Scientist: The target is an archaeal PRC-barrel domain-containing protein: MASFSSEIIGRDVVDLEGAMFGVVTDLRLTPTTGVLTHVLVQHTPEIDPERLPWSTRNGIVEVPVSEVDRIANFVHLRR

The starting binder is a nanobody, numbered sequentially along its chain: QLQLQESGPGLVKPSETLSLTCTVSGGSVSDSDYDWGWIRQPPGKGLEWIGHIDHSGRTKYNPSLENRVTISVDTSKNQFSLKLSSVTAADTAVYYCARSFAYSRSFLHAKYRGQGTLVTVSS

Colleague: All structures and binding outcomes here are computed predictions, not laboratory measurements.

Scientist: The first trial is R105Q, in the binder's CDR3. How does it fare?

Colleague: It comes out about level in the prediction, so the start remains the running best. Arginine lies along target residues E46, I47 and D48, hydrogen bonds to the backbone of P45, E46 and I47, and forms a salt bridge with D48. Glutamine only grazes target R51. The contacts don't explain why losing so much costs so little.

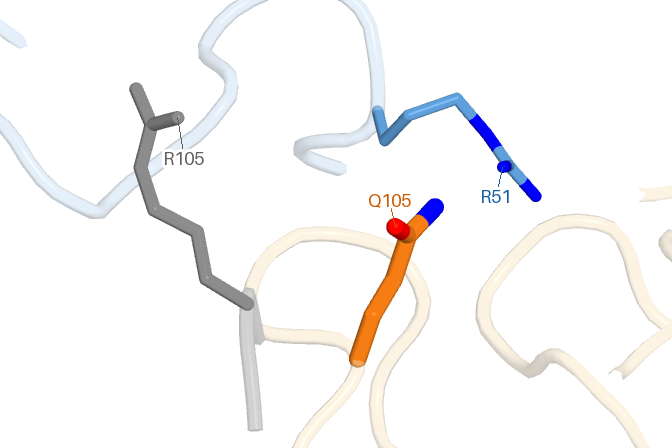
R105Q near target R51, with the old binder laid onto the new pose, the old side chain gray, the new one orange and the target blue. Here and below, any dashes link polar atoms that lie close in one sampled model; the description keeps to bonds found in a majority of the models.

Scientist: What about R105I at the same position?

Colleague: That falls behind and is dropped. In place of arginine's hold on the target loop, there is no reliable placement of the binder. A branched, nonpolar side chain may suit this exposed backbone less well than a flexible, polar one.

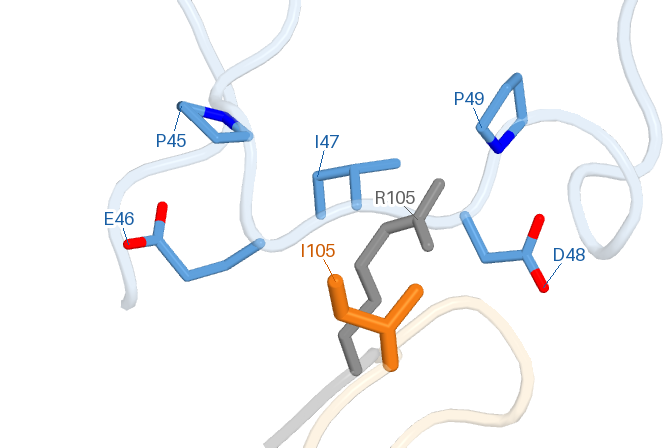
R105I beside the target stretch from P45 to P49.

Scientist: How does Y34N, in the binder's CDR1, do?

Colleague: The prediction puts it behind, so Y34 stays. The tyrosine has no lasting contact with the target, yet with asparagine the pose becomes uncertain. The ring might support the binder's own loops, though the contacts can't establish that.

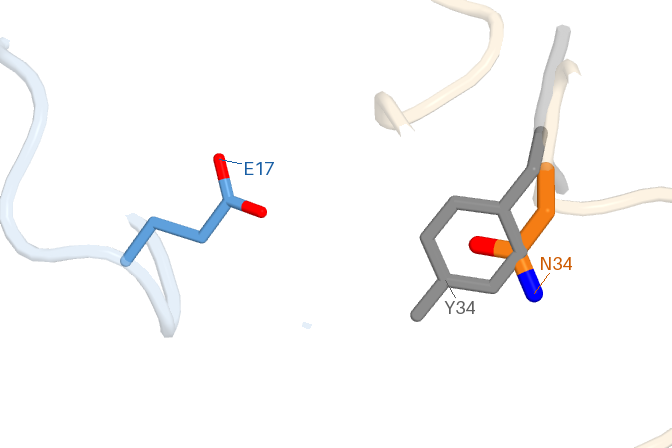
Y34N, shown with target E17.

Scientist: And the CDR3 pair Y103W/H109N?

Colleague: It comes out ahead and becomes the running best. Tryptophan gives up tyrosine's hydrogen bond to target D15, but keeps the backbone bond with D48, still rests against F21, I47, R51 and L52, and also reaches P53. The larger ring plausibly covers this mostly nonpolar patch better. Binder position 109 makes no steady contact either way, but this trial alone can't divide the credit.

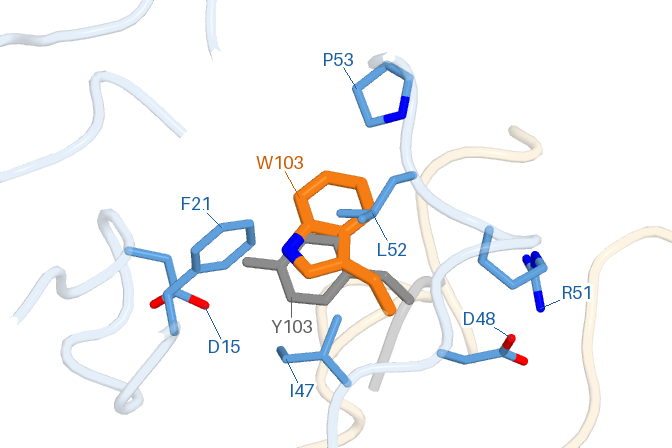
Y103W among target D15, F21, I47, D48, R51, L52 and P53.

Scientist: What does adding S100R in CDR3 do?

Colleague: It moves the design ahead and is carried forward. Serine only brushes target E17, whereas arginine sits near target R51, a like charge that should repel it. Elsewhere, binder A102 trades packing against R51 for a backbone hydrogen bond, binder R105 gains bonds to the backbone of target P45 and E46, and binder D54 loses its salt bridge with R51. The benefit may come from how the loop settles.

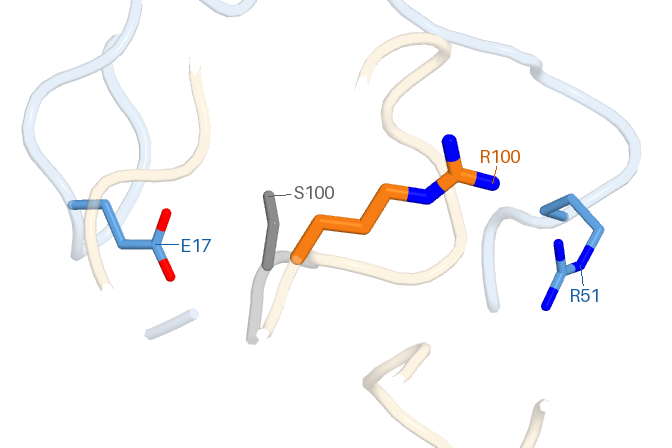
S100R with target E17 and R51.

Scientist: Suppose CDR1 and CDR3 change together, with D33Q/W103M.

Colleague: That lands far behind, and neither change is kept. Binder D33 forms a salt bridge with target R79, and W103 covers target I47, R51, L52 and P53. With both replaced, no dependable pose emerges. Losing the charge, the broad ring or both could be responsible.

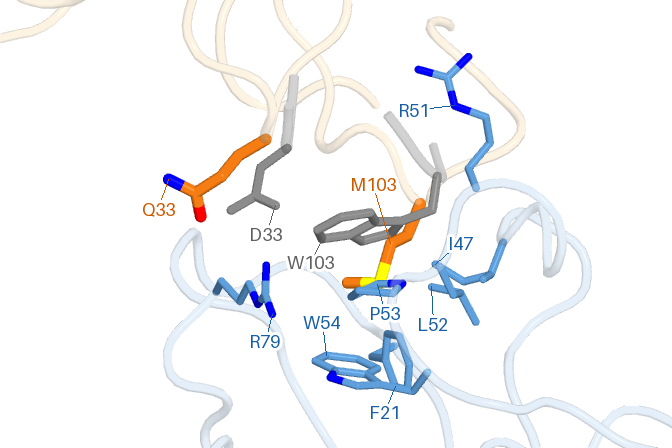
D33Q/W103M with target residues including I47, R51, L52, P53 and R79.

Scientist: Where does F101Y/R105N, both in CDR3, end up?

Colleague: Behind the running best, which stands. Tyrosine lies against target D15, E17 and R79 just as phenylalanine does. Asparagine keeps the contacts with target P45 and E46 but loses arginine's with I47 and D48. Its shorter reach could matter, as could the added hydroxyl at binder position 101, and the pairing leaves that open.

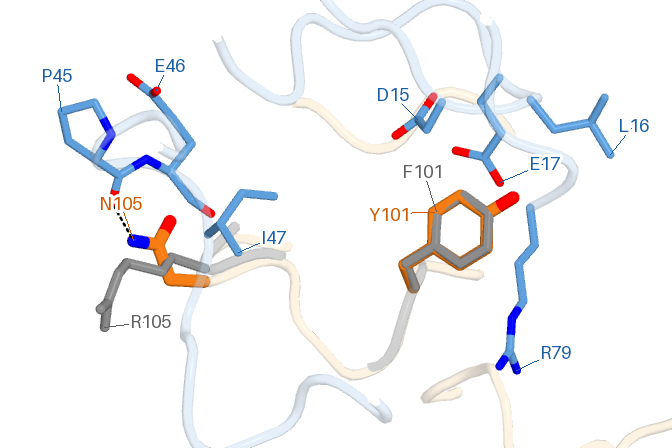
F101Y/R105N with target D15, E17, P45, E46, I47 and R79.

Scientist: What happens with Y112K, at the end of CDR3?

Colleague: The prediction hardly moves, and Y112 is retained. Both side chains lean on target E17, and binder D54 regains its salt bridge with target R51. Lysine might seem a natural partner for E17, but it forms no salt bridge there.

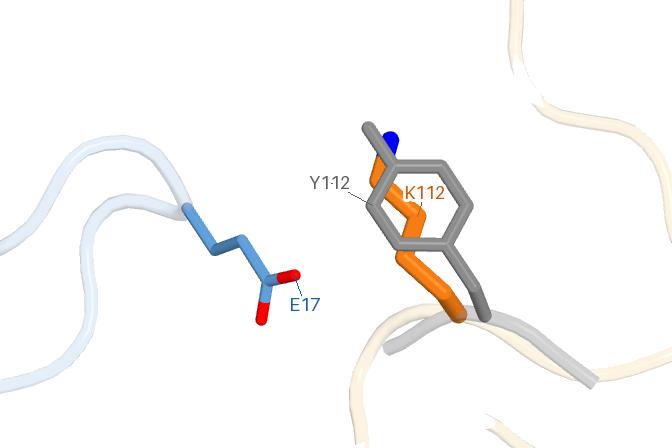
Y112K next to target E17.

Scientist: And W103Y, putting tyrosine back on its own?

Colleague: It comes out far behind, so tryptophan stays. Tyrosine hydrogen bonds to target D15 and touches F21, but loses P53. This isolates binder position 103, and suggests that a broad ring reaching P53 is worth more than the extra polar bond.

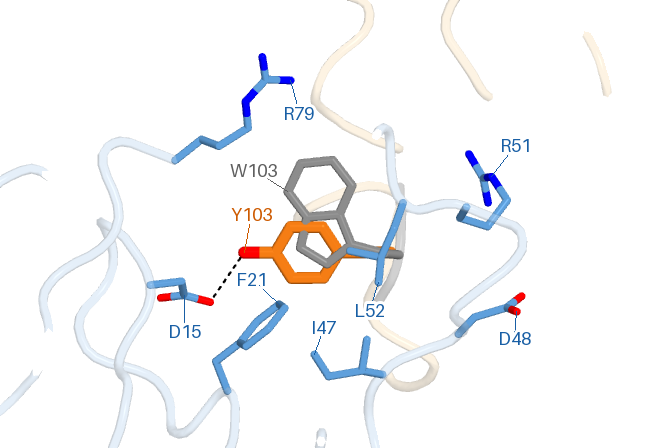
W103Y amid target D15, F21, I47, D48, R51 and L52.

Scientist: How about the CDR3 neighbours, S104H/R105N?

Colleague: They finish roughly even with the running best and aren't adopted. Serine only skims target E46, while histidine hydrogen bonds to target D15. Asparagine again lets go of target I47 and D48. The new bond may offset that loss, or both changes may matter little.

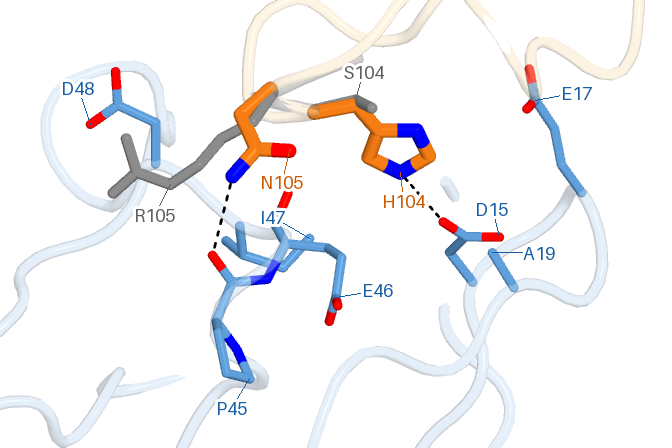
S104H/R105N near target D15, P45, E46, I47 and D48.

Scientist: What comes of D54N/A102D, in CDR2 and CDR3?

Colleague: The design drops far behind and is set aside. Beforehand, binder D54 lightly touches target R51, and A102 bonds to it through the backbone. Afterwards the binder has no trustworthy pose. Aspartate near arginine sounds attractive, but there may be little room for it at position 102. The two changes can't be judged separately, though.

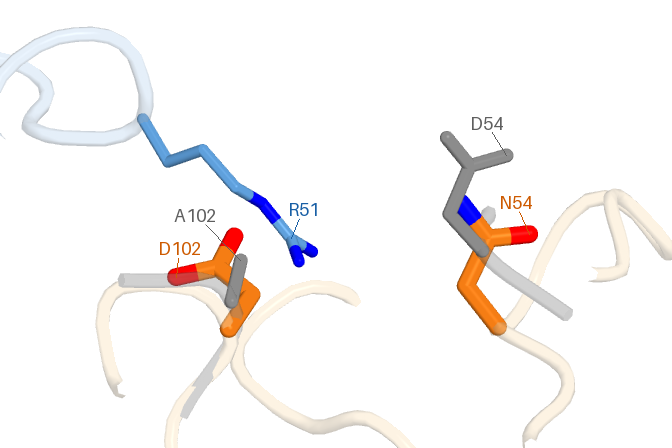
D54N/A102D around target R51.

Scientist: What if F101R puts a charge into CDR3?

Colleague: It's about a tie, so F101 remains. Phenylalanine lies across target D15, E17 and R79. Arginine keeps E17 and forms a salt bridge with D15, but leaves R79. Meanwhile binder W103 picks up target F21 and W54, and binder K111 loses target E17. The gains and losses seem to cancel.

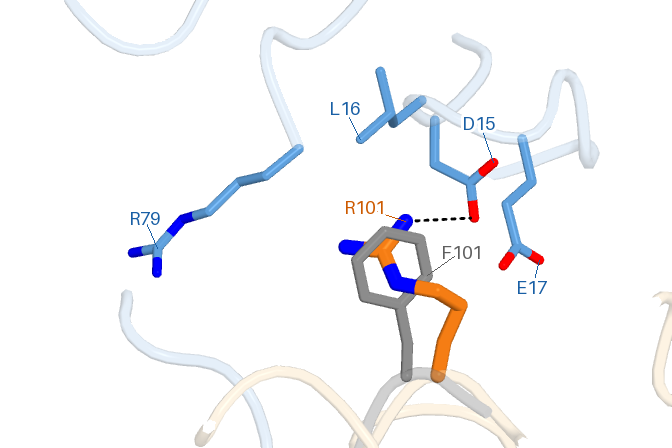
F101R facing target D15, L16, E17 and R79.

Scientist: How does R100K, swapping one positive CDR3 residue for another, compare?

Colleague: Lysine comes out ahead in the prediction, giving a new running best. Like arginine, it sits close to the positive target R51, so the contacts don't account for the difference. Its smaller charged end may simply be easier to accommodate there.

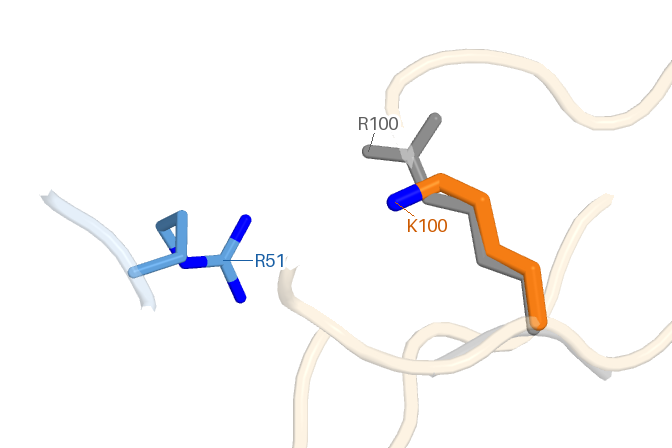
R100K alongside target R51.

Scientist: With K100 in the binder, what does Y112K do?

Colleague: Once more it comes out level and isn't kept. Lysine takes over tyrosine's contact with target E17, which suggests that this contact doesn't need an aromatic ring.

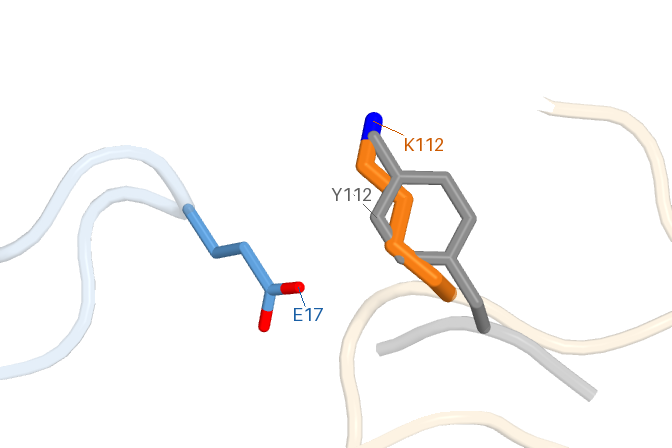
Y112K and target E17.

Scientist: And F101L, in the same loop?

Colleague: It trails the running best, so phenylalanine stays. Leucine still meets target D15 and E17 but loses R79, which binder W103 now touches. Arginine at position 101 also loses R79 yet holds level, perhaps because its salt bridge compensates. Leucine offers neither that charge nor phenylalanine's flat face.

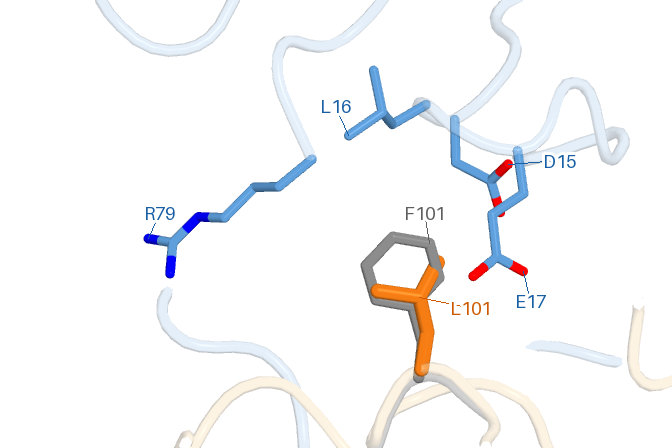
F101L beside target D15, L16, E17 and R79.

Scientist: How does W103Y fare in this background?

Colleague: It comes out behind, and W103 is kept. Tyrosine adds hydrogen bonds to target D15 and the backbone of R79, plus contact with F21. However, it loses target P53, and binder A102 loses its backbone bond to target R51. Again, added polar bonds don't appear to replace the larger ring.

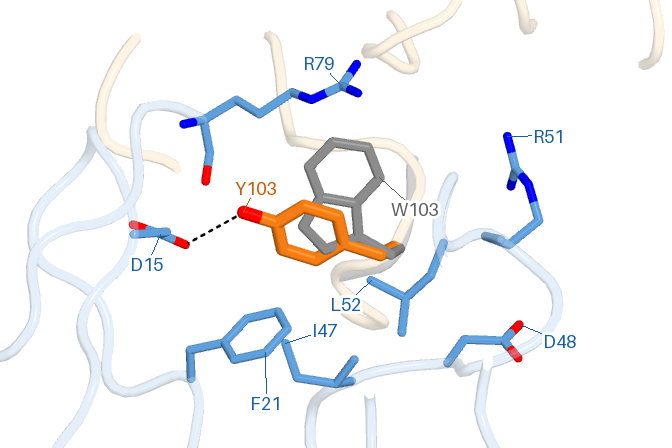
W103Y with target D15, F21, I47, R51, L52 and R79.

Scientist: What about S104N alone, in CDR3?

Colleague: The prediction is essentially unchanged, and serine stays. Serine grazes target E46, and asparagine adds only glancing contacts with target D15 and I47. This position seems to lie at a tolerant edge of the interface.

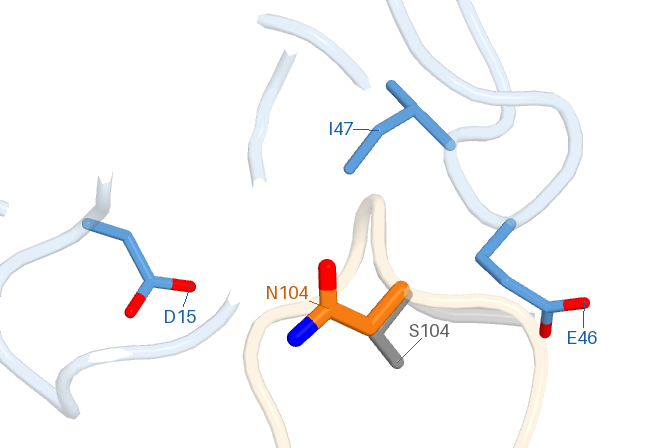
S104N near target D15, E46 and I47.

Scientist: Which design is best overall?

Colleague: The one carrying S100K/Y103W/H109N, which comes out far ahead of the start and has a confidently predicted interface: QLQLQESGPGLVKPSETLSLTCTVSGGSVSDSDYDWGWIRQPPGKGLEWIGHIDHSGRTKYNPSLENRVTISVDTSKNQFSLKLSSVTAADTAVYYCARKFAWSRSFLNAKYRGQGTLVTVSS

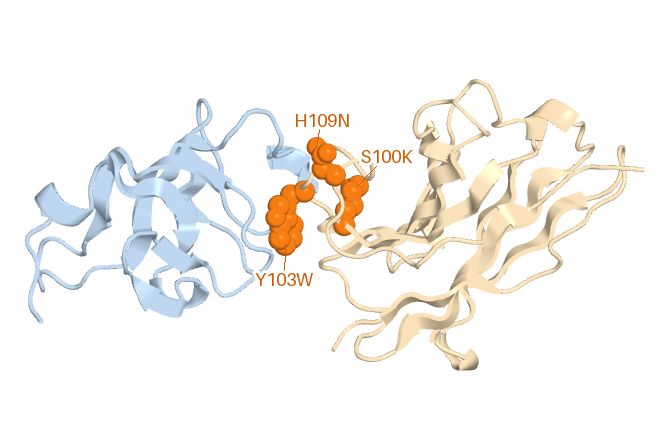
The whole final complex, with the target pale blue, the binder pale orange and the S100K/Y103W/H109N side chains as orange spheres.

Scientist: So what does this target want from a binder?

Colleague: The predictions favor an interface carried by CDR3. The clearest preference is tryptophan at binder position 103, spread over target I47, R51, L52 and P53, with its backbone bonded to D48. At binder position 100, lysine ranks above arginine and arginine above serine, despite the nearby positive charge. Position 101 suits phenylalanine across target D15, E17 and R79, or arginine paired with D15. Binder R105 follows the target loop from P45 to D48, although glutamine does about as well in the starting design.

Around these, binder D33, D35 and R99 form salt bridges with target R79, R51 and E17 respectively, and binder A102 bonds to R51 through the backbone. None of those is tested alone. Binder K111 and Y112 rest on target E17, and positions 104 and 112 tolerate the polar replacements tried.

The predictions argue against tyrosine at binder position 103, leucine at 101, isoleucine at 105 and asparagine at 34. They also disfavor F101Y/R105N and, more strongly, D33Q/W103M and D54N/A102D, each as a pair.